Binding a helical face of acylphosphatase

A tryptophan sits between two histidines along one helix of acylphosphatase, our target, on a surface bordered by charged side chains. The binder is a 94-residue miniprotein that faces this site mainly with its strands. Every structure and outcome here is a computer prediction, not a laboratory measurement.

Target sequence: MRDEGTRRVRVLVSGQVQGVFFRATCAHEAEDAGVSGWVRNRSDGRVEAVFEGRPPAVAHMVAWMRHGPPEARVDAVAVSEEPAVEEPAAEAAPGGRSPSRPGTRAASEPAAGAHGFVVLR

Starting binder: SEYNIYISLFKVKGRPLLVLYVEHDGKTAEFETEMSIDLENFGEEEREKVLEEVKRILREKLGIDASSLTLEDLKEVRQKKSGKIIHFELTLIQ

A model of the two together, with the target as the first chain:
Amino acid sequence: MRDEGTRRVRVLVSGQVQGVFFRATCAHEAEDAGVSGWVRNRSDGRVEAVFEGRPPAVAHMVAWMRHGPPEARVDAVAVSEEPAVEEPAAEAAPGGRSPSRPGTRAASEPAAGAHGFVVLR
Amino acid sequence: SEYNIYISLFKVKGRPLLVLYVEHDGKTAEFETEMSIDLENFGEEEREKVLEEVKRILREKLGIDASSLTLEDLKEVRQKKSGKIIHFELTLIQ
């Protein structure tokens, strides 16, 4: 049985990429590919996303980001590999506490673990 | 040594794209290319084109001779519900 692991990347896209349905279309593609994470517009005009999931599904999203939706013009793409997010709630030691802590909110980003894909404002 | 090879085929702006993701010995590599294939009527001829393109990329970009691979090695994985994405996996042992 093959253990493929989890891959996490951060992608920054430059060009005519805001106001062209980039975020909504990206979210649709990520859901179809089975990738978790998020996408947002940056104040500097770029689109930023984090993709986390099976390595080939993440590769699919990176390739998609190089092209974008029909209305976009992608001028540059920067891809950064990141350590996968570890979910402490999935590890229960014998006799350990339940992982039912309140406050699963990240300080500045939602967790990109096994939950779906989120469009950020 | 063992290469784990993942292939994703999908359309972007009406053009079929092949994404190749290769893992070997803790290292990874990723390539993309446009394909002239029919994703809506994906049959044996299209599978042959995919296999040949994978062999070409492995040879040209990584120096890997994958001539031993056959169509039986292209194991189709789950297709998604919407949008046409076709995934293949294979293992190459050298």
């Amino acid at each position: 049985m093959r253990d493929e692991g989890t891959r996490r990347v951060r992608v920054l896209v430059s060009g005519q990429v805001q106001g062209v349905f980039f975020r909504a279309t990206c979210a649709h593609e990520a859901e179809d590919a089975g990738v978790s994470g998020w996408v947002r517009n940056r104040s500097d005009g770029r689109v930023e996303a984090v993709f986390e999931g099976r390595p080939p599904a993440v590769a699919h999203m990176v390739a998609w980001m190089r092209h974008g939706p029909p209305e976009a013009r992608v001028d540059a793409v920067a891809v950064s590999e990141e350590p996968a997010v570890e979910e402490p709630a999935a590890e229960a030691a014998p006799g350990g506490r339940s992982p039912s802590r309140p406050g699963t909110r990240a300080a500045s980003e939602p967790a990109a673990g096994a939950h779906g894909f989120v469009v950020l404002r | 040594s063992e290469y784990n090879i993942y292939i994703s085929l999908f359309k972007v702006k009406g053009r079929p794209l092949l994404v190749l993701y290769v893992e070997h010995d803790g290292k990874t590599a990723e390539f993309e290319t446009e394909m002239s294939i029919d994703l809506e009527n994906f049959g044996e001829e299209e599978r042959e084109k995919v296999l040949e393109e994978v062999k070409r990329i492995l040879r040209e970009k990584l120096g890997i001779d994958a001539s031993s691979l056959t169509l039986e090695d292209l194991k189709e994985v789950r297709q998604k519900k919407s949008g046409k994405i076709i995934h293949f996996e294979l293992t190459l042992i050298q």

Each round swaps a few binder residues in the baseline, the best design so far. Only an improvement replaces the baseline.

Round 1 tries V19R, Y21F and L90R, which are predicted to diminish binding greatly. On strand 2, V19 rests against the target's A63, and Y21 against its P55 and A59. No reliable pose emerges. A long, charged arginine may suit that small nonpolar patch poorly, but the swaps cannot be separated.

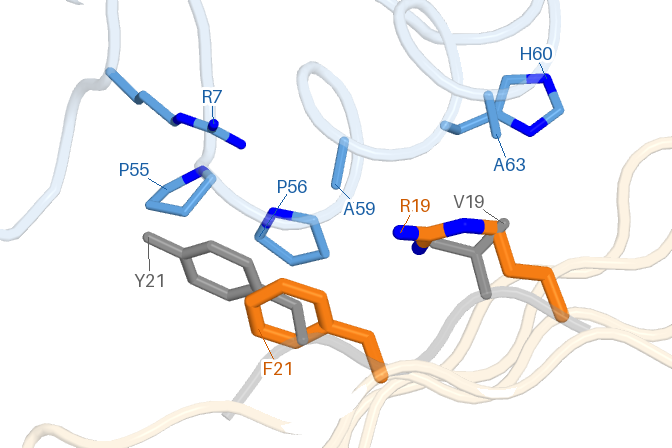
Y21F and V19R near target P55, A59 and A63, with old side chains gray, new ones orange and target residues blue. Each close-up shows one of several predicted models, with close polar atoms joined by dashes; only those that persist from model to model count as bonds in the text.

Round 2, with L17T and K80W, is predicted to bind more weakly. Position 17 on strand 2 loses its faint touch on the target's A63 and H67, while the bulky loop tryptophan only grazes target R54. Such small shifts do not explain the decline.

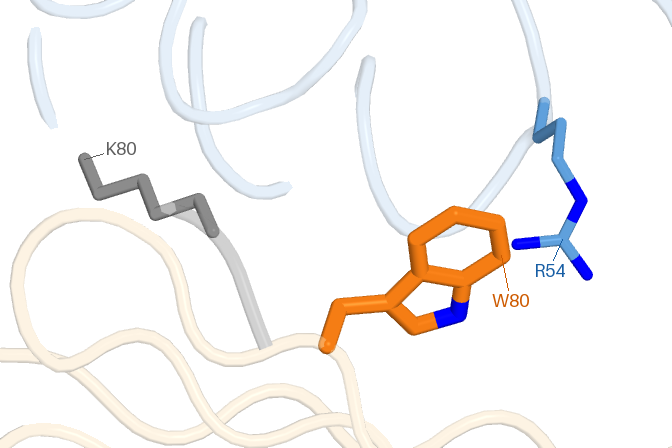
K80W beside target R54, with the old binder laid onto the new pose.

In round 3, Y21H and E32I are predicted to diminish binding sharply. The model cannot place this variant with confidence. In the baseline, E32 on strand 3 forms a salt bridge with the target's R66 and a hydrogen bond with its H67. Isoleucine can do neither, and histidine offers less packing surface than Y21.

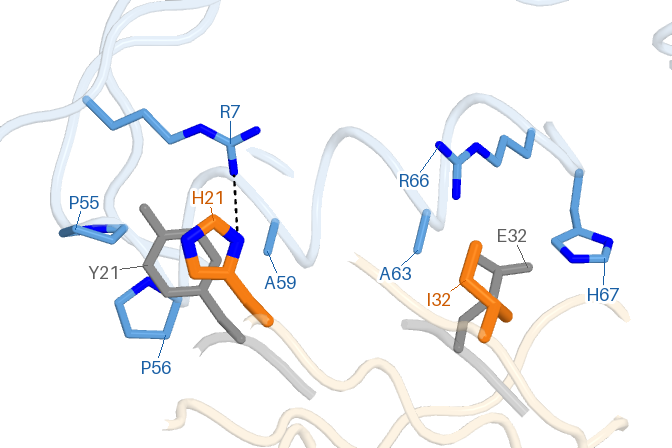
Y21H and E32I near target P55, A59, R66 and H67.

Round 4 combines V12M, K13L and E32L and is predicted to bind far more weakly, with no dependable pose. V12 on strand 1 normally leans on target H67, and the loop residue K13 hydrogen-bonds to the target backbone at H67 and A72. Replacing both K13 and E32 with leucine plausibly strips this area of polar anchors.

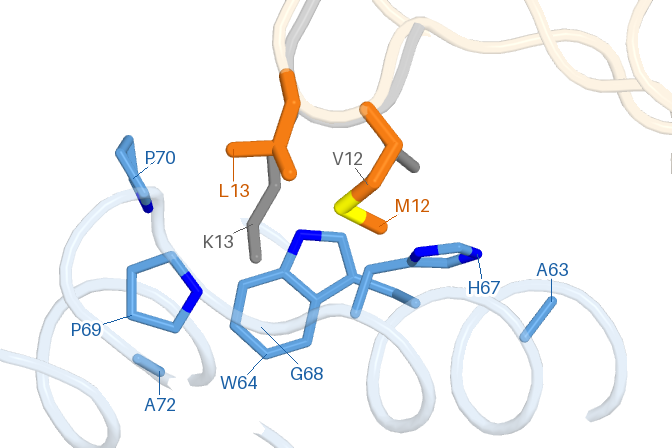
K13L and V12M near target W64, H67, P70 and A72.

Round 5 brings F10L and R15N, and predicted binding is about the same. On strand 1, leucine keeps phenylalanine's contacts with the target's H60 and W64 and adds A63, suggesting that an aromatic ring is dispensable. R15 had only brushed target H67. The baseline stays.

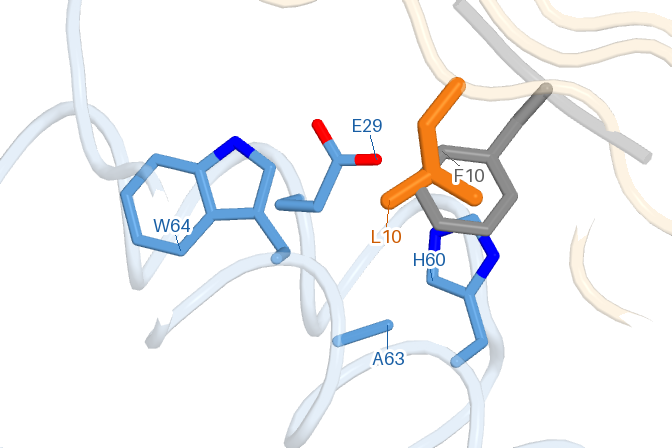
F10L near target H60, A63 and W64.

With V12I and K80A, round 6 is predicted to bind more tightly. Isoleucine, one carbon larger than valine, reaches the target's W64 as well as H67. Alanine settles against target D32, where lysine had no lasting contact, and the binder's S82 backbone bonds to that aspartate. Either swap could be responsible, and both enter the baseline.

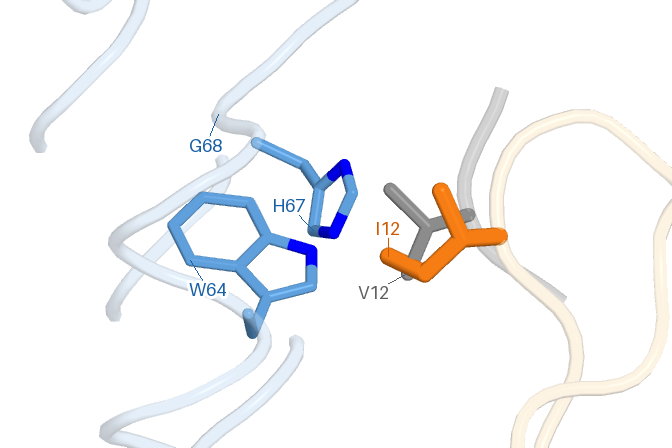
V12I near target W64, H67 and G68.

Round 7 introduces N4Y, Y21E and E30D, and is predicted to bind much more weakly. No trustworthy pose results. N4 has no regular partner, but baseline Y21 hydrogen-bonds to the target's R7, and E30 on strand 3 pairs with that arginine's charge. Losing the ring and shortening the acid may undermine this arrangement.

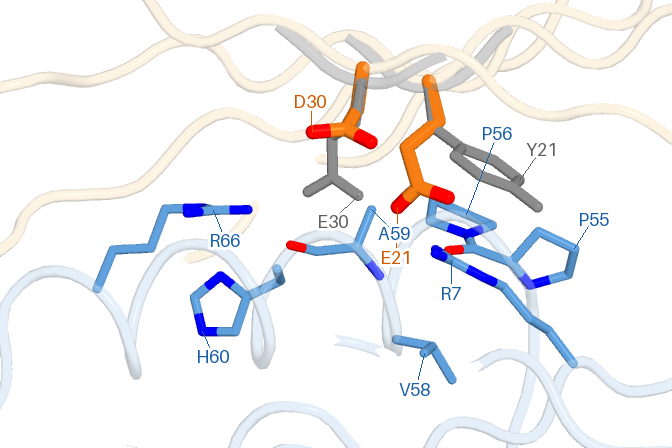
Y21E and E30D near target R7, P55 and A59, with the variant laid onto the earlier pose.

K13R, Y21E and E30R, in round 8, are predicted to diminish binding severely. R13 bonds to the target backbone at G68 and P69, and E21 forms a salt bridge with target R7 but leaves P55. R30 pairs with the target's E81, yet sits close to the like-charged R7. Repulsion and lost packing may outweigh the new bonds.

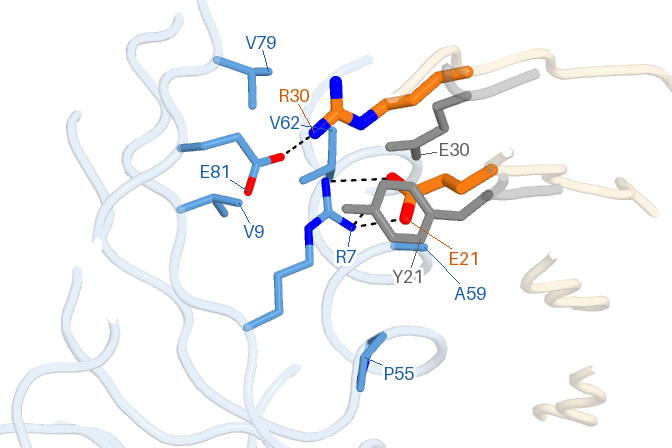
Y21E and E30R near target R7, A59 and E81.

Round 9 makes the swaps E23R, A80S and K84R, which are predicted to boost binding. In the binder's loop, S80 adds a hydrogen bond to target D32, and R84 forms salt bridges with target E29 and D32. R23 on strand 2 only skims the target's D3, R7 and P55. Donors and positive charge seem to suit the acidic patch, and all three swaps carry forward.

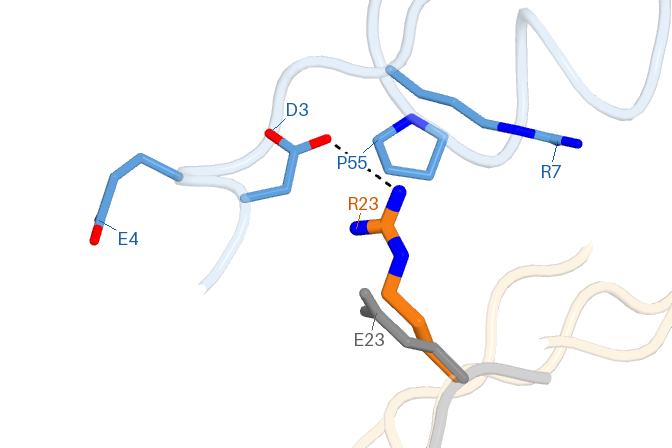
E23R near target D3, R7 and P55.

Round 10, carrying R23I and E32D, is predicted to bind far more weakly. Position 23 loses its light contacts. The shorter acid at 32 trades its hydrogen bond with target H67 for a salt bridge with R66, and the binder's S8 loses target H60. Keeping the charge may be insufficient without glutamate's reach.

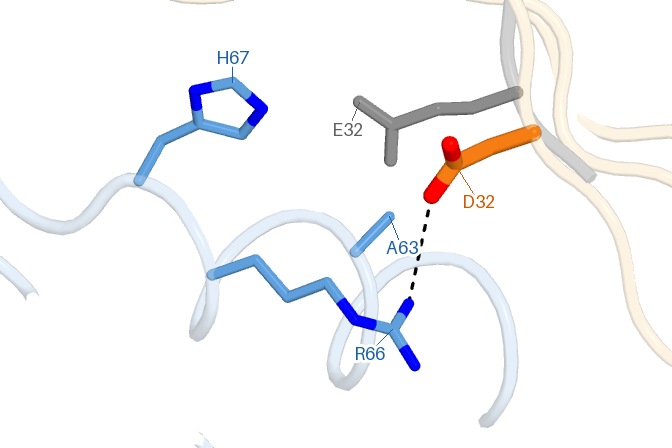
E32D near target A63, R66 and H67.

In round 11, E30A and E89H are predicted to diminish binding greatly. Alanine gives up salt bridges with the target's R7 and R66, while histidine on strand 5 gives up the one with R54. Leaving these arginines without their acidic partners is a likely cost.

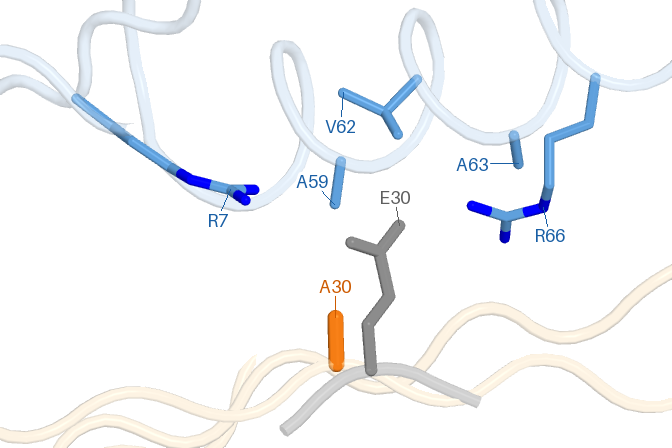
E30A near target R7, V62 and R66.

Round 12 tests L17F, Y21F and E30L and is predicted to bind much more weakly. F17 finds no steady partner. F21 retains tyrosine's packing but lacks the hydroxyl that bonded to target R7, and L30 exchanges its salt bridges for contact with target V62. Nonpolar contact appears a poor substitute near these arginines.

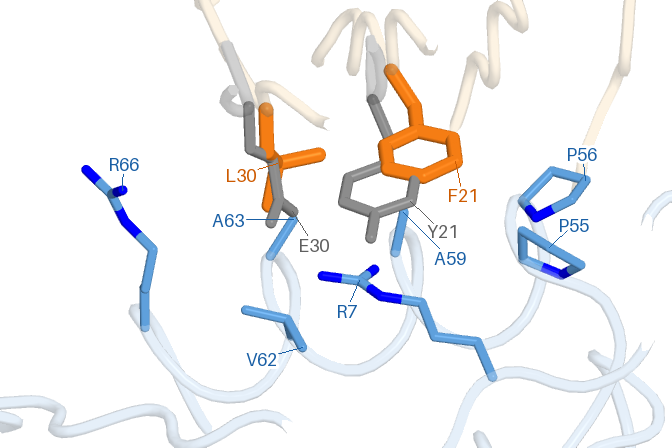
Y21F and E30L near target R7, P55, V62 and R66.

F10L and H87Y, in round 13, leave predicted binding essentially unchanged. On strand 5, Y87 keeps contact with the target's P56 and A57 and adds packing and a hydrogen bond at H60. Leucine now touches only H60, which the binder's S8 releases. Gains and losses may cancel, and neither swap is kept.

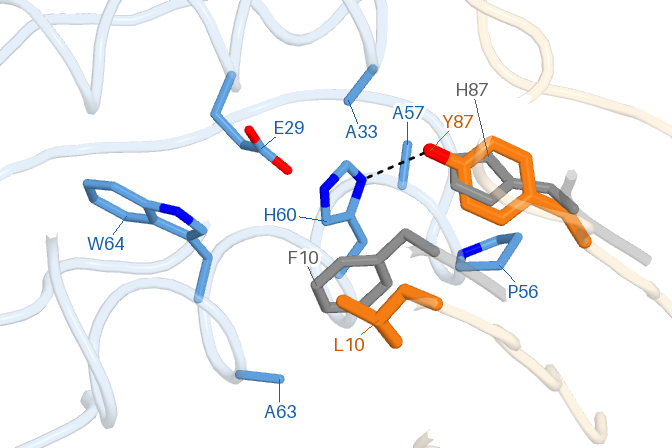
H87Y and F10L near target P56, A57, H60 and W64.

Round 14, with Y6H and S8Q on strand 1, is predicted to bind more weakly. The smaller ring keeps target P56 but loses P55. Glutamine bonds to the P56 backbone instead of target H60, perhaps because it is too long for serine's spot. The binder's Y21 also loses target R7.

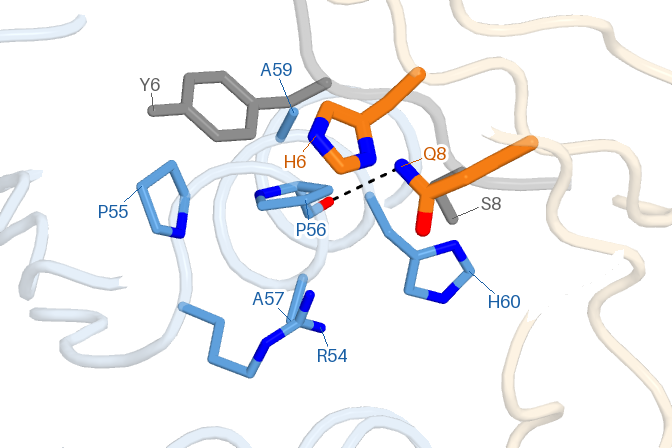
S8Q and Y6H near target P55, P56 and H60.

For round 15, E32Q, K81G and E89L are predicted to diminish binding steeply. Glutamine matches glutamate's length but loses the hydrogen bond to target H67, hinting that charge matters too. Leucine abandons the salt bridge with target R54 and touches M1 instead. The loop glycine loses only a faint contact.

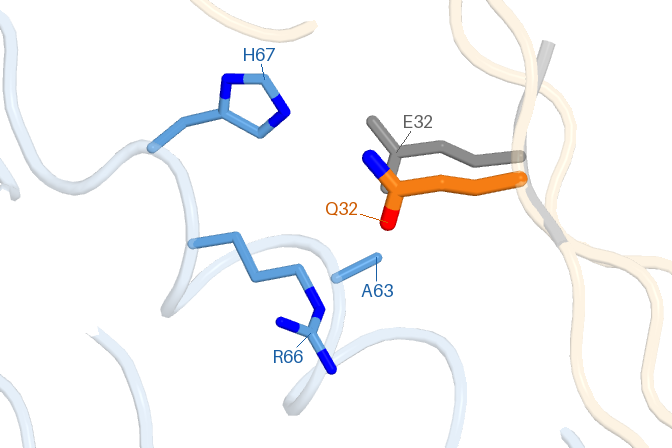
E32Q near target A63, R66 and H67.

Round 16 pairs E32D with F88E and is predicted to bind far more weakly. Aspartate again turns from the target's H67 to its R66, and position 88 on strand 5 loses its slight touch on target P56. Two similar outcomes cast suspicion on E32D, although it is never tried alone.

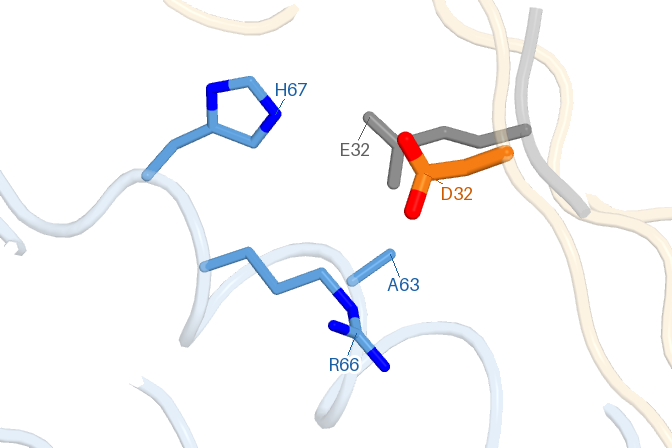
E32D beside target R66 and H67.

M35I and I85T, in round 17, are predicted to boost binding. Loop position 35 has no steady target contact before or after. On strand 5, threonine keeps isoleucine's packing on target H60, and its hydroxyl bonds to target D32, making it the likelier contributor. The binder's H87 also gains a bond to H60, while E30 loses its salt bridge with target R7. Both swaps join the baseline.

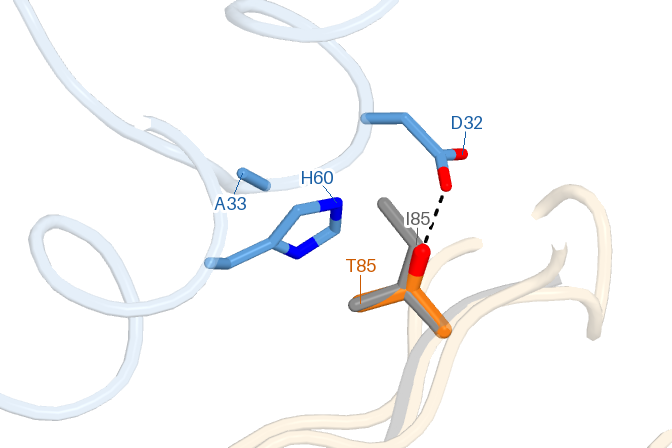
I85T near target D32, A33 and H60, with the old binder laid onto the new pose.

Round 18 applies K11R and K81I and is predicted to bind much more weakly. Position 11 on strand 1 stays clear of the target, while I81 gains packing and backbone hydrogen bonds at target D32. However, the binder's Y6, S8 and F10 lose packing on target P55, H60 and W64, respectively. The loop's gain may come at strand 1's expense.

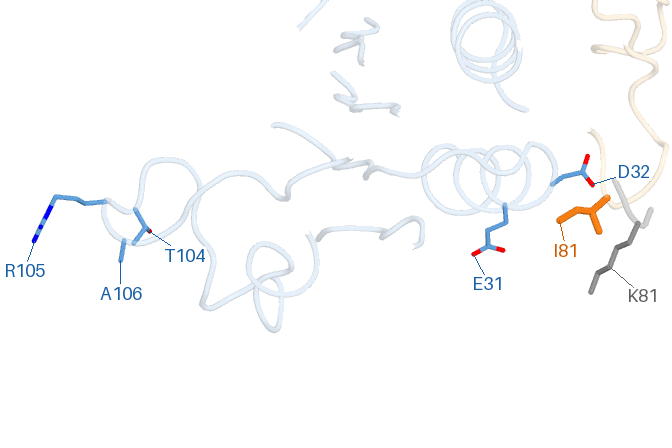
K81I near target E31 and D32.

The best design comes from round 17 and differs from the start by V12I, E23R, M35I, K80S, K84R and I85T. It has a confidently modelled interface and is predicted to bind far more tightly than the starting binder.

Final binder: SEYNIYISLFKIKGRPLLVLYVRHDGKTAEFETEISIDLENFGEEEREKVLEEVKRILREKLGIDASSLTLEDLKEVRQSKSGRTIHFELTLIQ

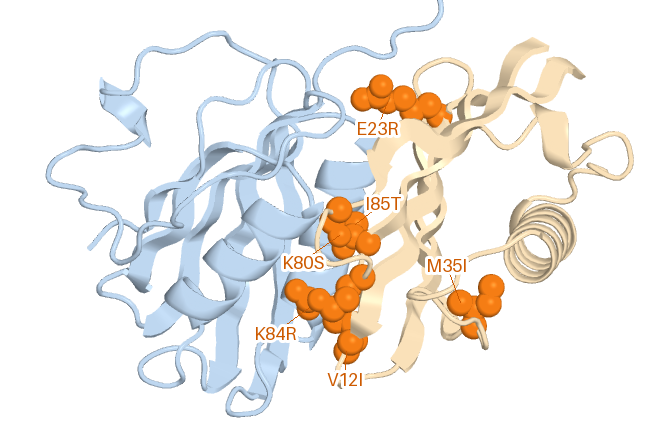
The final complex, with the target pale blue, the binder pale orange and changed side chains as orange spheres.

The predictions favor nonpolar packing at the center of this site, though swaps always came in groups, so individual preferences are inferred. Binder positions 10, 12 and 19 cover the target's A59, H60, A63, W64 and H67, with isoleucine favored at 12 and leucine apparently tolerated at 10. Tyrosines at 6 and 21 cover the target's P55 and P56, and Y21 also bonds to R7. The binder's S8 and H87 supply hydrogen bonds to target H60.

Around the edges, the predictions favor matched polar groups. The target's H28-to-A33 stretch suits arginines at binder positions 78 and 84 and small hydroxyl side chains at 80, 82 and 85. Glutamates are favored at 32, for target H67, and at 89, for target R54. E30 also seems worth keeping, although its salt bridges do not persist in the best design. Avoid shortening or neutralizing these acids, placing positive charge at 30 beside target R7, replacing Y21, or gaining a peripheral contact at the cost of central packing.